The target was the FAD-binding FR-type domain of maize nitrate reductase [NADH] 1: REKIHCRLVGKKELSRDVRLFRFSLPSPDQVLGLPIGKHIFVCASIEGKLCMRAYTPTSMVDEIGHFDLLVKVYFKNEHPKFPNGGLMTQYLDSLPVGSYIDVKGPLGHVEYT

The starting binder was an antibody Fv: VH: QVQLQESGPGLVKPSETLSLTCTVSGFNVGDYFLHWVRQAPGKGLEWLGVIATFGVTDYNTPFTSRLTISVDTSKNQFSLKLSSVTAADTAVYYCARDDRGYFDHWGQGTLVTVSS VL: EIVLTQSPDFQSVTPKEKVTITCRASQSVDSYLHWYQQKPDQSPKLLIKHAKTLESGIPSRFSGSGSGTDFTLTINSLEAEDAATYYCQQNYIGHATFGQGTKLEIK

Backbone model:
């Protein structure tokens, strides 16, 4: 599936370790086009390694121009079995507004109206 | 027509706060990422910070303690405040509109001199 | 932080020559590299967006190429009004950054 670049336009701290991230799609009249029961993949190069993680957006499927991810951040040294925490979730939490992420998965076009 | 115009004092004393306003027309301040960029005499362009479409800001690392960018949607303006200025802050200050990562429209720039 | 390094810093050029300016990014910016022209005492002017796309109203003698980390701005037949400083810029990941600039002068 073709990769798209989505821009971080909003970040909300819902709790100590939960964030709501809003990403804009490449066009303001575009939709994500995600079928029910499917995922997008967020891709990033973190510490020189390509990382890819599946996410299900929390935004409505018909929302135009953006999508939202609800993410629990797994910090370092909070679970004995995972001393480094979650690389992708920490990366997302560290991104300044205006940064792009790479997204793979179903894509749609709004040709409307 | 998209236009941006910087305004503010051209002379600021050391240790005081530099305050500039960018007045925009042809678009709403809330619909775009809006940036401040400066250029010291004879030097290159230096990015200062951004205010995003939902009011979230981000500042270049050397300026995080001194810089505030804010927006006034009722006046269609956004502003810069840079505290505790020194001679090193003497520059032409530009406001710029960000459309998908590139700066498609710039103000004319305003020279601010920091001097006793 | 993504560092953009331009080459050369300065070039003295003859009208009608082909001129190339390079920009190297410290990490990949995909195609999200943009070029600006700044004439003396003027604000920067967008020339090329997304590595290759010419901004409306810019003469066709300007072109851009590259992706990832290595980018080139080309002026195919230099004109006197092209004497200026040229900057590359990215705003892909992290803070926006500019190259240090390339100054072109006419011989």
């Amino acid at each position: 599936r073709e990769k798209i670049h989505c821009r971080l336009v909003g970040k909300k701290e819902l709790s100590r370790d939960v964030r709501l991230f809003r990403f804009s799609l490449p066009s303001p009249d575009q939709v994500l086009g995600l079928p029910i029961g499917k995922h997008i993949f967020v891709c990033a190069s973190i510490e020189g390694k390509l990382c890819m993680r599946a996410y299900t957006p929390t935004s409505m499927v018909d929302e135009i121009g953006h999508f939202d991810l609800l993410v629990k951040v797994y910090f370092k040294n909070e679970h004995p079995k995972f001393p480094n925490g979650g690389l992708m979730t920490q990366y997302l939490d560290s991104l300044p507004v205006g940064s792009y992420i790479d997204v793979k998965g179903p894509l749609g076009h709004v040709e409307y109206t | 027509q998209v236009q941006l115009q910087e305004s503010g004092p051209g002379l600021v004393k050391p240790s005081e706060t530099l305050s500039l306003t960018c007045t925009v027309s042809g678009f709403n301040v809330g619909d775009y990422f809006l940036h401040w960029v400066r250029q010291a005499p004879g030097k290159g362009l230096e990015w200062l910070g951004v205010i995003a479409t939902f009011g979230v800001t981000d500042y270049n690392t050397p300026f995080t303690s001194r810089l505030t960018i804010s927006v006034d949607t009722s006046k269609n303006q956004f502003s810069l405040k840079l505290s505790s200025v020194t001679a090193a802050d003497t520059a032409v200050y530009y406001c710029a509109r960000d459309d998908r990562g590139y700066f498609d429209h710039w103000g004319q720039g305003t020279l601010v001199t920091v001097s006793s | 932080e993504i560092v953009l390094t331009q080459s050369p810093d300065f070039q003295s050029v003859t009208p009608k020559e082909k001129v190339t300016i390079t920009c190297r990014a410290s990490q990949s910016v995909d195609s999200y590299l943009h070029w600006y022209q700044q004439k003396p005492d003027q604000s920067p002017k967008l020339l090329i967006k997304h590595a290759k796309t010419l901004e409306s109203g810019i003469p066709s003698r300007f072109s851009g190429s590259g992706s990832g980390t290595d980018f080139t701005l080309t002026i195919n037949s230099l004109e006197a009004e092209d004497a200026a400083t040229y900057y590359c810029q990215q705003n892909y990941i992290g803070h926006a950054t500019f190259g240090q600039g390339t100054k072109l002068e006419i011989k």

The site ran across target strands carrying His5, Arg7, Val9 and Tyr100, plus a loop holding Pro96 and Val97. Numbering is sequential along each chain, with no antibody scheme, and every residue that a heavy-chain or light-chain position is said to touch belongs to the target. All structures and binding outcomes here were computed, not measured.

The starting Fv was the first baseline. One candidate, heavy-chain Asp58Leu+Asp98Met, replaced a contact with Pro96 and a salt bridge to Arg7. Under these replacements, the predicted interface became far weaker. No reliable pose emerged, plausibly because the target's arginine had lost its charge partner.

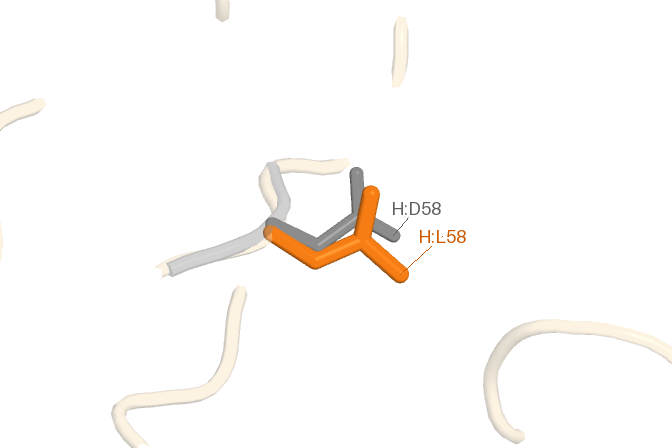
Heavy-chain Asp58Leu, with the old side chain gray and the new orange; target residues, blue in close-ups, are too distant to appear. Throughout, dashed lines are the polar contacts of just the one model drawn; the discussion ignores those that don't recur across predictions.

Heavy-chain Ala52Gly with light-chain Asp30Tyr+Ile93Lys altered a Val97 contact, a hydrogen bond to His5 and a peripheral position. Afterward, predicted affinity was far lower. The tyrosine lay against His5 and bonded to Asp102, but the glycine held nothing steadily. Losing alanine's methyl group may have loosened the fit.

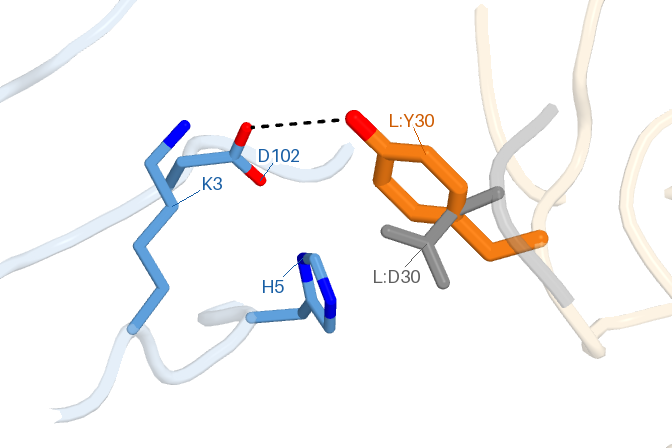
Light-chain Asp30Tyr with target Lys3, His5 and Asp102.

Light-chain Tyr32Asn+Asn91Tyr+Gly94Thr changed a ring lying against His5 and Tyr100, an asparagine grazing Arg7 and a glycine whose backbone bonded to Ser99. In predicted binding, this was a step backward. The new tyrosine met Arg7 and the threonine met Pro96 and Gly98, but the pose shifted and light-chain Asn32 found no steady partner. A poorer hold around target Tyr100 may have contributed.

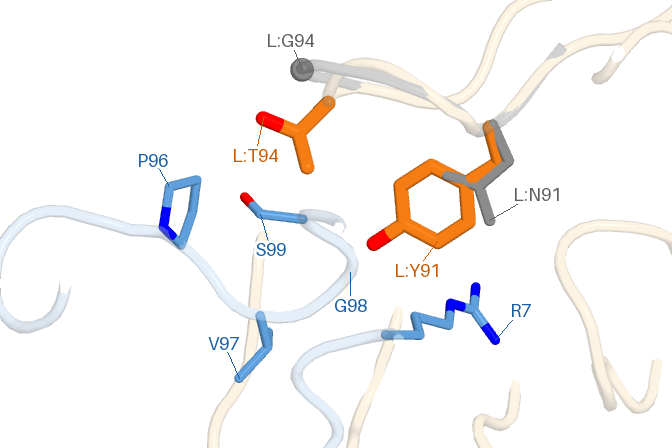
Light-chain Gly94Thr+Asn91Tyr with target Arg7 and Pro96 through Ser99.

Heavy-chain Thr53Glu with light-chain Ile93Phe+Gly94Gln replaced two marginal contacts and that same Ser99-bonding glycine. The combination yielded a looser predicted binder. The glutamate gained a backbone bond to Val9 and a salt bridge to Arg22, and the glutamine bonded to Val97. However, light-chain Tyr92 lost its backbone bond to Tyr100, as in the previous candidate, suggesting that its loop depended on the glycine's flexibility.

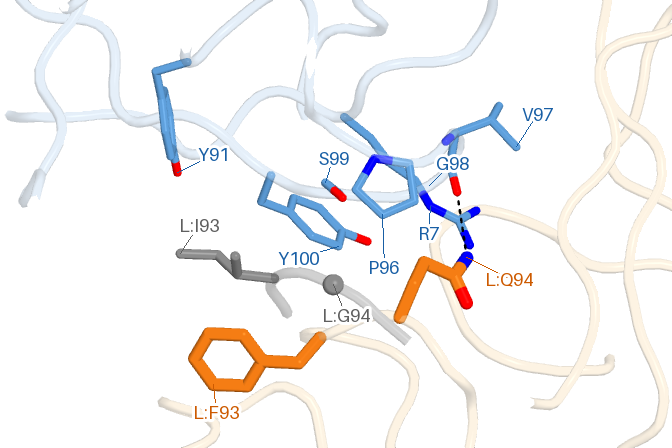
Light-chain Gly94Gln+Ile93Phe with target Pro96 through Tyr100.

Heavy-chain Thr53Gln+Val56Ala+Gly101Asn changed residues that respectively brushed Val9, rested on Val97, and skimmed Arg7 and Tyr100. Under these replacements, the modelled interface became stronger, and this became the baseline. The glutamine paired backbones with Val9 and hydrogen-bonded to Arg22, the alanine met Lys11, and the asparagine bonded to Tyr100. Heavy-chain Phe54 also spread over Gly10, Lys11 and Lys12. A better grip on that strand probably outweighed the backbone bonds lost at target Tyr100.

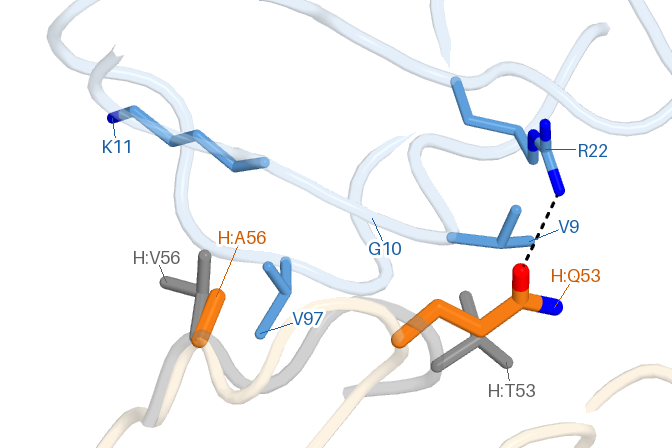
Heavy-chain Thr53Gln+Val56Ala with target Val9, Lys11, Arg22 and Val97.

Heavy-chain Ala56Glu+Arg100Gln+Asn101Trp altered the Lys11 contact, an arginine near Pro28 and the bond to Tyr100. After the change, computed affinity was much lower. The glutamate lay on Val97, the glutamine bonded to Pro26's backbone and the tryptophan met Arg7, while heavy-chain Gln53 lost Arg22. The added bulk may have pried the binder away from the strands.

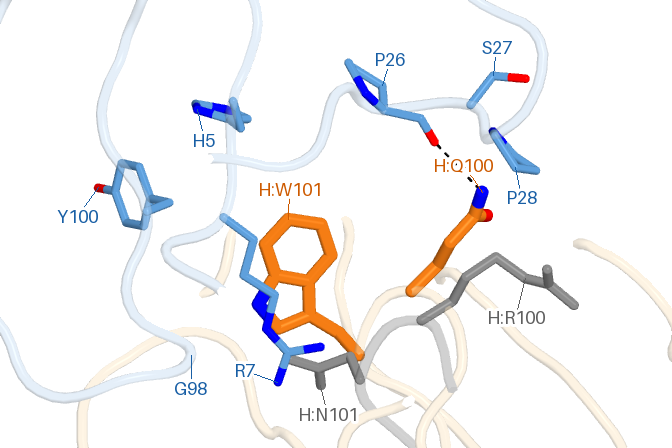
Heavy-chain Arg100Gln+Asn101Trp with target Arg7, Pro26, Pro28 and Tyr100.

Heavy-chain Ala56Trp+Arg100Met again changed the residues beside Lys11 and Pro28. For predicted binding, it was a large step backward. The methionine settled against Pro26 and Pro28, and the tryptophan took Val97, which heavy-chain Ala52 no longer reached. Heavy-chain Phe54 lost Leu20 in both this candidate and the preceding one, hinting that heavy-chain position 56 had little room.

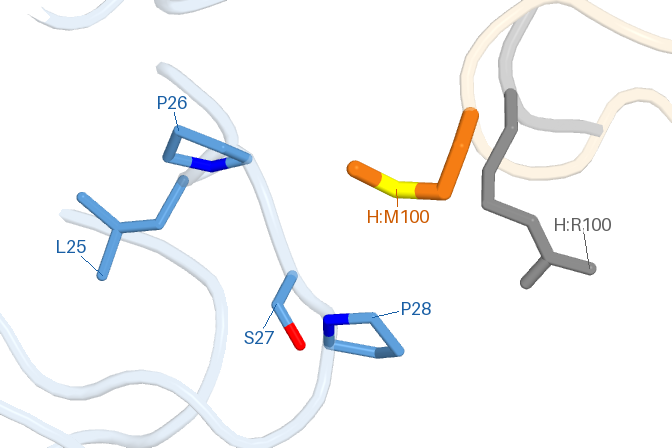
Heavy-chain Arg100Met with target Leu25 through Pro28.

Heavy-chain Ala52Tyr+Gln53Ser with light-chain Ile93Tyr replaced the alanine on Val97, the glutamine holding Val9 and Arg22, and an unengaged isoleucine. This gave a far looser binder in the prediction. Heavy-chain Tyr52 reached Arg7, Val9, Val97 and Gly98, apparently crowding out heavy-chain Phe33, while the serine kept only the backbone bond to Val9.

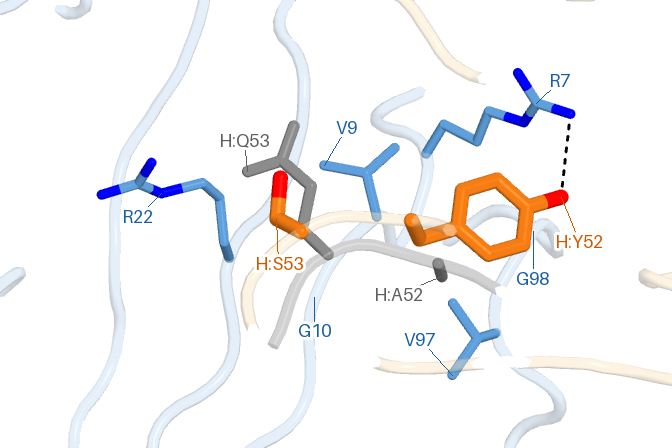
Heavy-chain Gln53Ser+Ala52Tyr with target Arg7, Val9, Arg22 and Val97.

Heavy-chain Phe33Leu+Phe54Leu exchanged two rings, one against Arg7, Val9, Val97 and Gly98, the other across Gly10 to Lys12, Leu20 and Arg22. With these replacements, the predicted interface grew stronger, giving a new baseline. Heavy-chain Leu33 touched just Val9, and Leu54 kept Gly10, Lys12 and Leu20. Smaller side chains may have let the backbones approach, since heavy-chain Gln53 gained a backbone bond to Lys11.

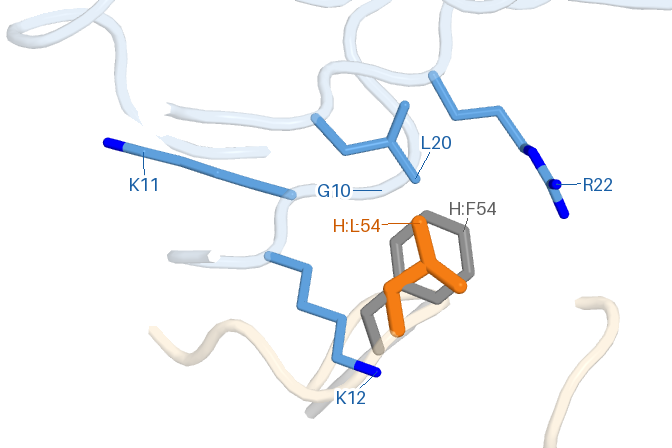
Heavy-chain Phe54Leu with target Gly10 through Lys12, Leu20 and Arg22.

Heavy-chain Ala52Val+Gly55Gln with light-chain Tyr92Ile changed residues that met Val97, grazed Lys11 and lay against Tyr100. Afterward, expected affinity was far lower. With no dependable pose, crowding in the heavy-chain loop and loss of the aromatic contact remained only guesses at the cause.

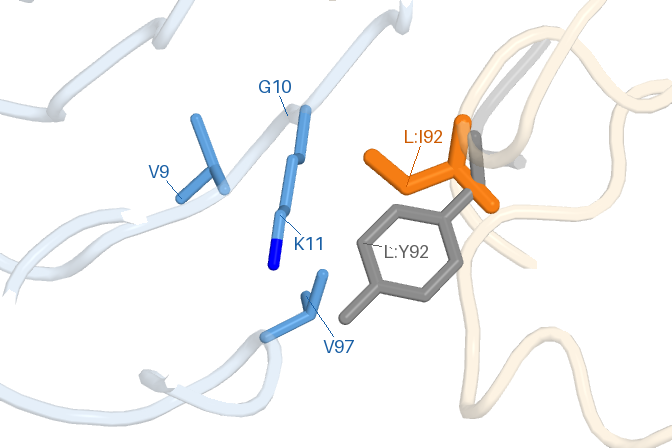
Light-chain Tyr92Ile, the old binder overlaid on the new pose, with target Val9 through Lys11 and Val97.

Heavy-chain Gln53Ile+Leu54Phe replaced the glutamine bonded to Val9, Lys11 and Arg22, and the leucine on Gly10, Lys12 and Leu20. In modelled binding, it was neither a clear gain nor a loss, so the baseline stayed. The isoleucine kept the backbone bonds but could not hydrogen-bond to Arg22, a loss the ring's wider reach may have offset.

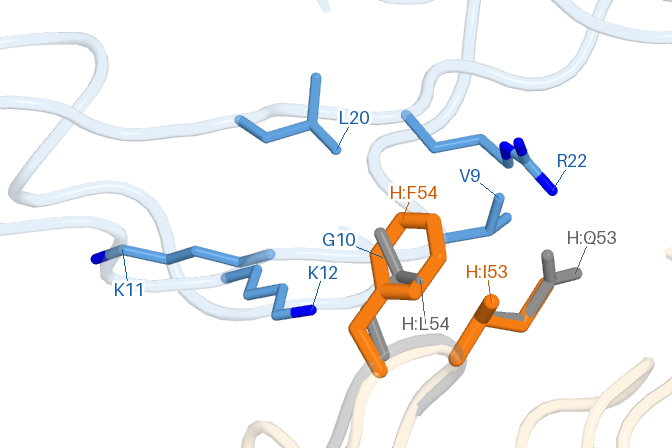
Heavy-chain Leu54Phe+Gln53Ile with target Val9 through Lys12, Leu20 and Arg22.

Heavy-chain Leu54Phe+Asp58Asn with light-chain Ile93Lys changed the same leucine, an aspartate skimming Pro96 and Val97, and the unengaged isoleucine. Applied to this binder, they yielded tighter predicted binding and were carried forward. The phenylalanine regained Lys11 and Arg22, this time with heavy-chain Gln53 intact. An aromatic face suits the long hydrocarbon stems of those target residues, which may have helped. The asparagine and lysine only grazed the target, leaving their share unexplained.

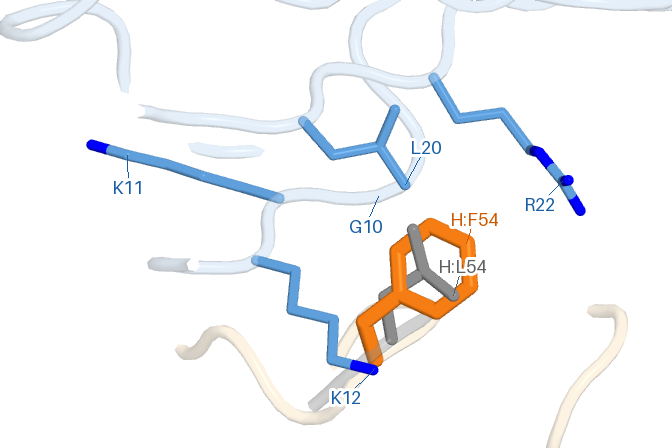
Heavy-chain Leu54Phe with target Gly10 through Lys12, Leu20 and Arg22.

Heavy-chain Phe54Leu+Asn101Gly with light-chain Lys52Ser replaced that ring, the asparagine bonded to Tyr100 and a lysine with no steady contact. Under them, the computed interface became neither stronger nor weaker, and the baseline held. The leucine kept all the ring's partners except Arg22. Light-chain Tyr32 and Tyr92 picked up His5 and Tyr100, perhaps compensating for the missing bond.

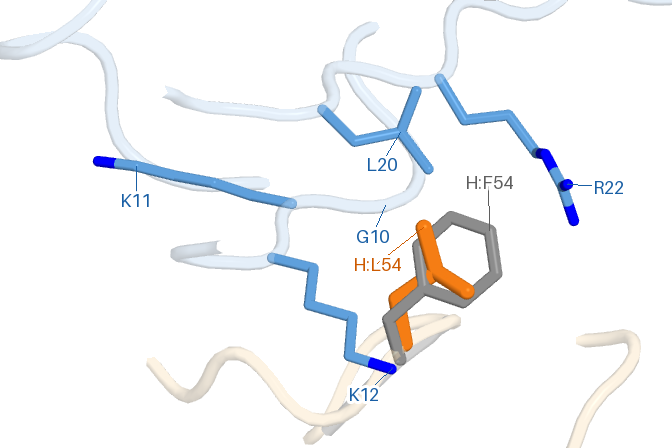
Heavy-chain Phe54Leu beside target Gly10 through Lys12, Leu20 and Arg22.

Heavy-chain Val50Ile+Asp98Lys with light-chain Asn91Tyr altered the Arg7 salt bridge and glancing contacts around Val97 and Gly98. After these replacements, predicted affinity was far lower. No trustworthy pose formed, and placing a positive lysine opposite the target's arginine was the likeliest reason.

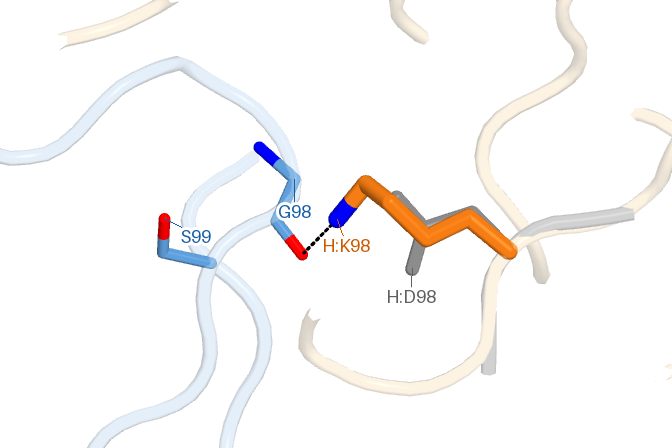
Heavy-chain Asp98Lys, the old binder overlaid on the new pose, with target Gly98 and Ser99.

Heavy-chain Leu33Tyr+Asn101Gly changed the contacts with Val9 and Tyr100. In terms of predicted binding, it was a major setback. The tyrosine touched Arg7 and Val9 and bonded to the backbone of Val97 and Gly98, but heavy-chain Gln53 lost its bond to Lys11. Because the glycine had been tolerated in another candidate, the large ring was the stronger suspect, perhaps acting as a wedge.

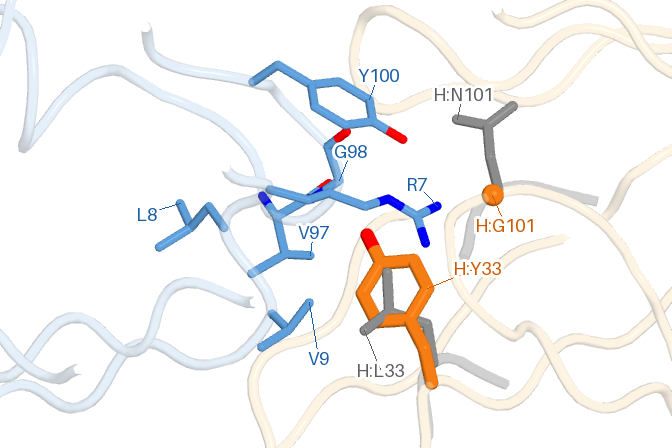
Heavy-chain Leu33Tyr+Asn101Gly with target Arg7, Val9, Val97, Gly98 and Tyr100.

Heavy-chain Gln53Thr+Asn101Gly with light-chain Lys93Asn replaced the strand-binding glutamine, the partner of Tyr100 and a lysine near Ser99. This yielded a roughly equivalent predicted binder, which was not kept. The threonine held Val9 but not Lys11 or Arg22. New backbone bonds from light-chain Asn93 to Ser99 and heavy-chain Arg100 to Tyr100 may have made up the difference.

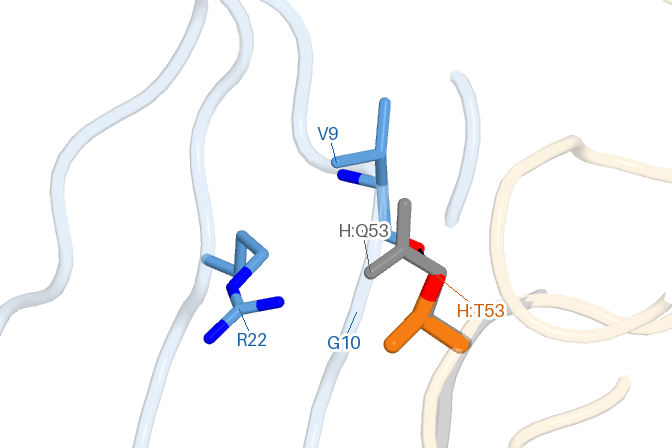
Heavy-chain Gln53Thr with target Val9, Gly10 and Arg22.

Heavy-chain Thr57Trp+Asn101Phe with light-chain Tyr32Ile changed a residue skimming Val97 and two partners of Tyr100. Under these replacements, the modelled interface weakened. The phenylalanine and isoleucine both met Tyr100, and the former also reached Arg7, but heavy-chain Gln53 lost its Lys11 bond. Bulk near target Arg7 may have tilted the binder.

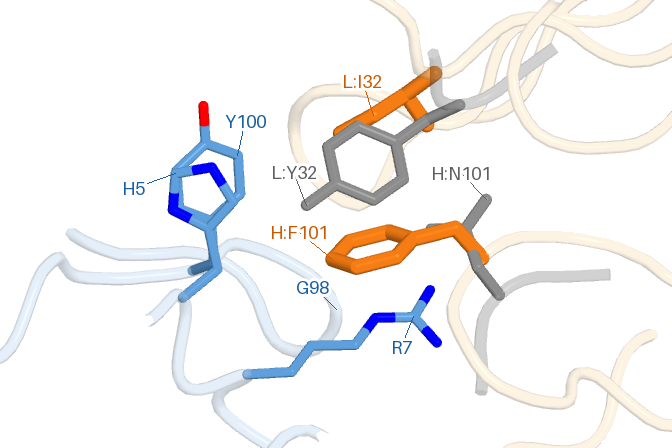
Heavy-chain Asn101Phe and light-chain Tyr32Ile with target His5, Arg7, Gly98 and Tyr100.

Heavy-chain Gly30Asp+Gln53Tyr replaced a glycine without steady contacts and the glutamine holding Val9, Lys11 and Arg22. Afterward, computed affinity was lower. The aspartate stayed unengaged, while the tyrosine lay on Val9 and Arg22 without the hydrogen bonds to Lys11 and Arg22. Threonine had lost those too without an overall penalty, so the contacts did not fully explain this result.

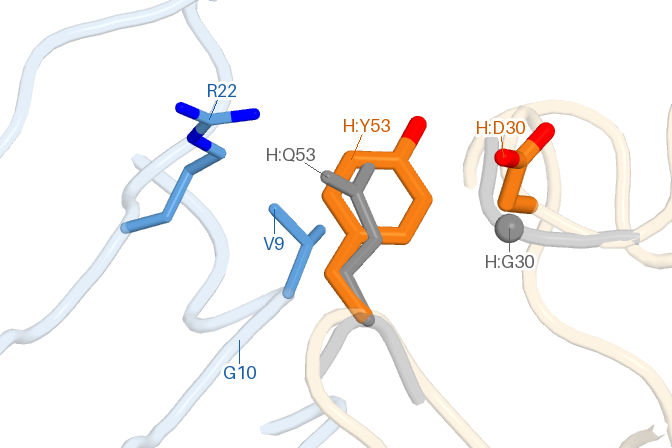
Heavy-chain Gln53Tyr+Gly30Asp with target Val9, Gly10 and Arg22.

Heavy-chain Ala52Tyr+Phe54Asn+Asp98Trp changed the Val97 contact, the ring across Gly10 to Lys12 and the Arg7 salt bridge. For predicted binding, it was a long step backward. No credible pose remained, probably because it removed hydrophobic and charged anchors while adding bulk.

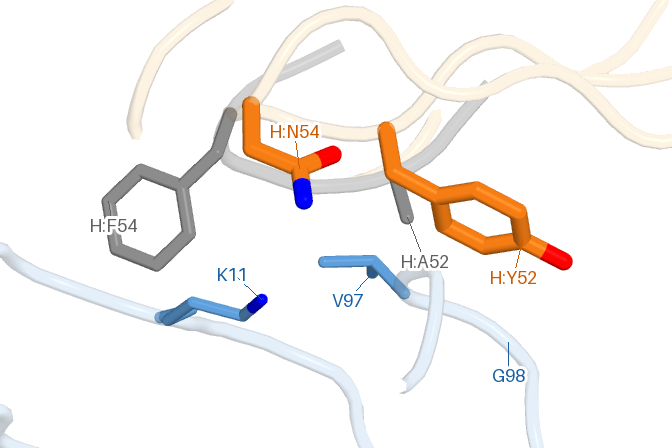
Heavy-chain Phe54Asn+Ala52Tyr, the old binder overlaid on the new pose, with target Lys11, Val97 and Gly98.

The best design carried heavy-chain Phe33Leu+Thr53Gln+Val56Ala+Asp58Asn+Gly101Asn and light-chain Ile93Lys. It was predicted to bind far better than the start, with a confidently modelled interface.

Its sequence was: VH: QVQLQESGPGLVKPSETLSLTCTVSGFNVGDYLLHWVRQAPGKGLEWLGVIAQFGATNYNTPFTSRLTISVDTSKNQFSLKLSSVTAADTAVYYCARDDRNYFDHWGQGTLVTVSS VL: EIVLTQSPDFQSVTPKEKVTITCRASQSVDSYLHWYQQKPDQSPKLLIKHAKTLESGIPSRFSGSGSGTDFTLTINSLEAEDAATYYCQQNYKGHATFGQGTKLEIK

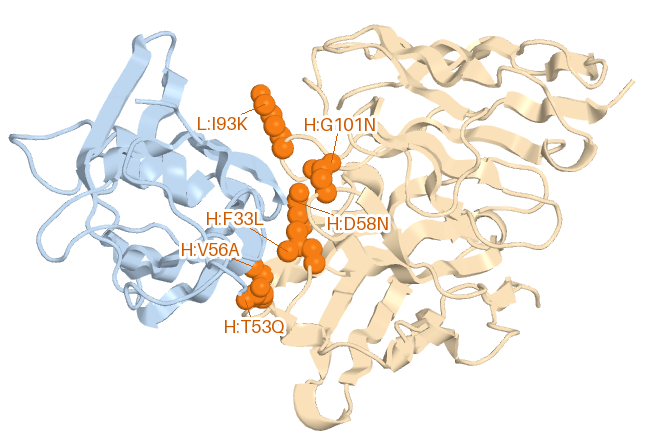
The final complex, with the target pale blue, the binder pale orange and side chains that differ from the start as orange spheres.

The predictions favored a binder whose heavy chain hugged the target strand from Val9 to Lys12. Heavy-chain Gln53 supplied backbone pairing and a polar tip for Arg22, while position 54 suited a sizeable hydrophobic residue, phenylalanine or leucine. Around them, the heavy chain did best with leucine at 33 and alanine at 52 and 56. Every candidate that removed heavy-chain Asp98, the acidic partner of Arg7, lost a reliable pose. Target Tyr100 was served by light-chain Tyr32 and heavy-chain Asn101, though glycine was sometimes tolerated in place of the latter.

The predictions argued against large side chains at heavy-chain 52, 56 and 101, an aromatic ring at heavy-chain 33, and replacing light-chain Gly94. Since replacements always came in groups, these preferences remained inferences, but extra contacts repeatedly failed to pay when they disturbed the hold on the target's strands.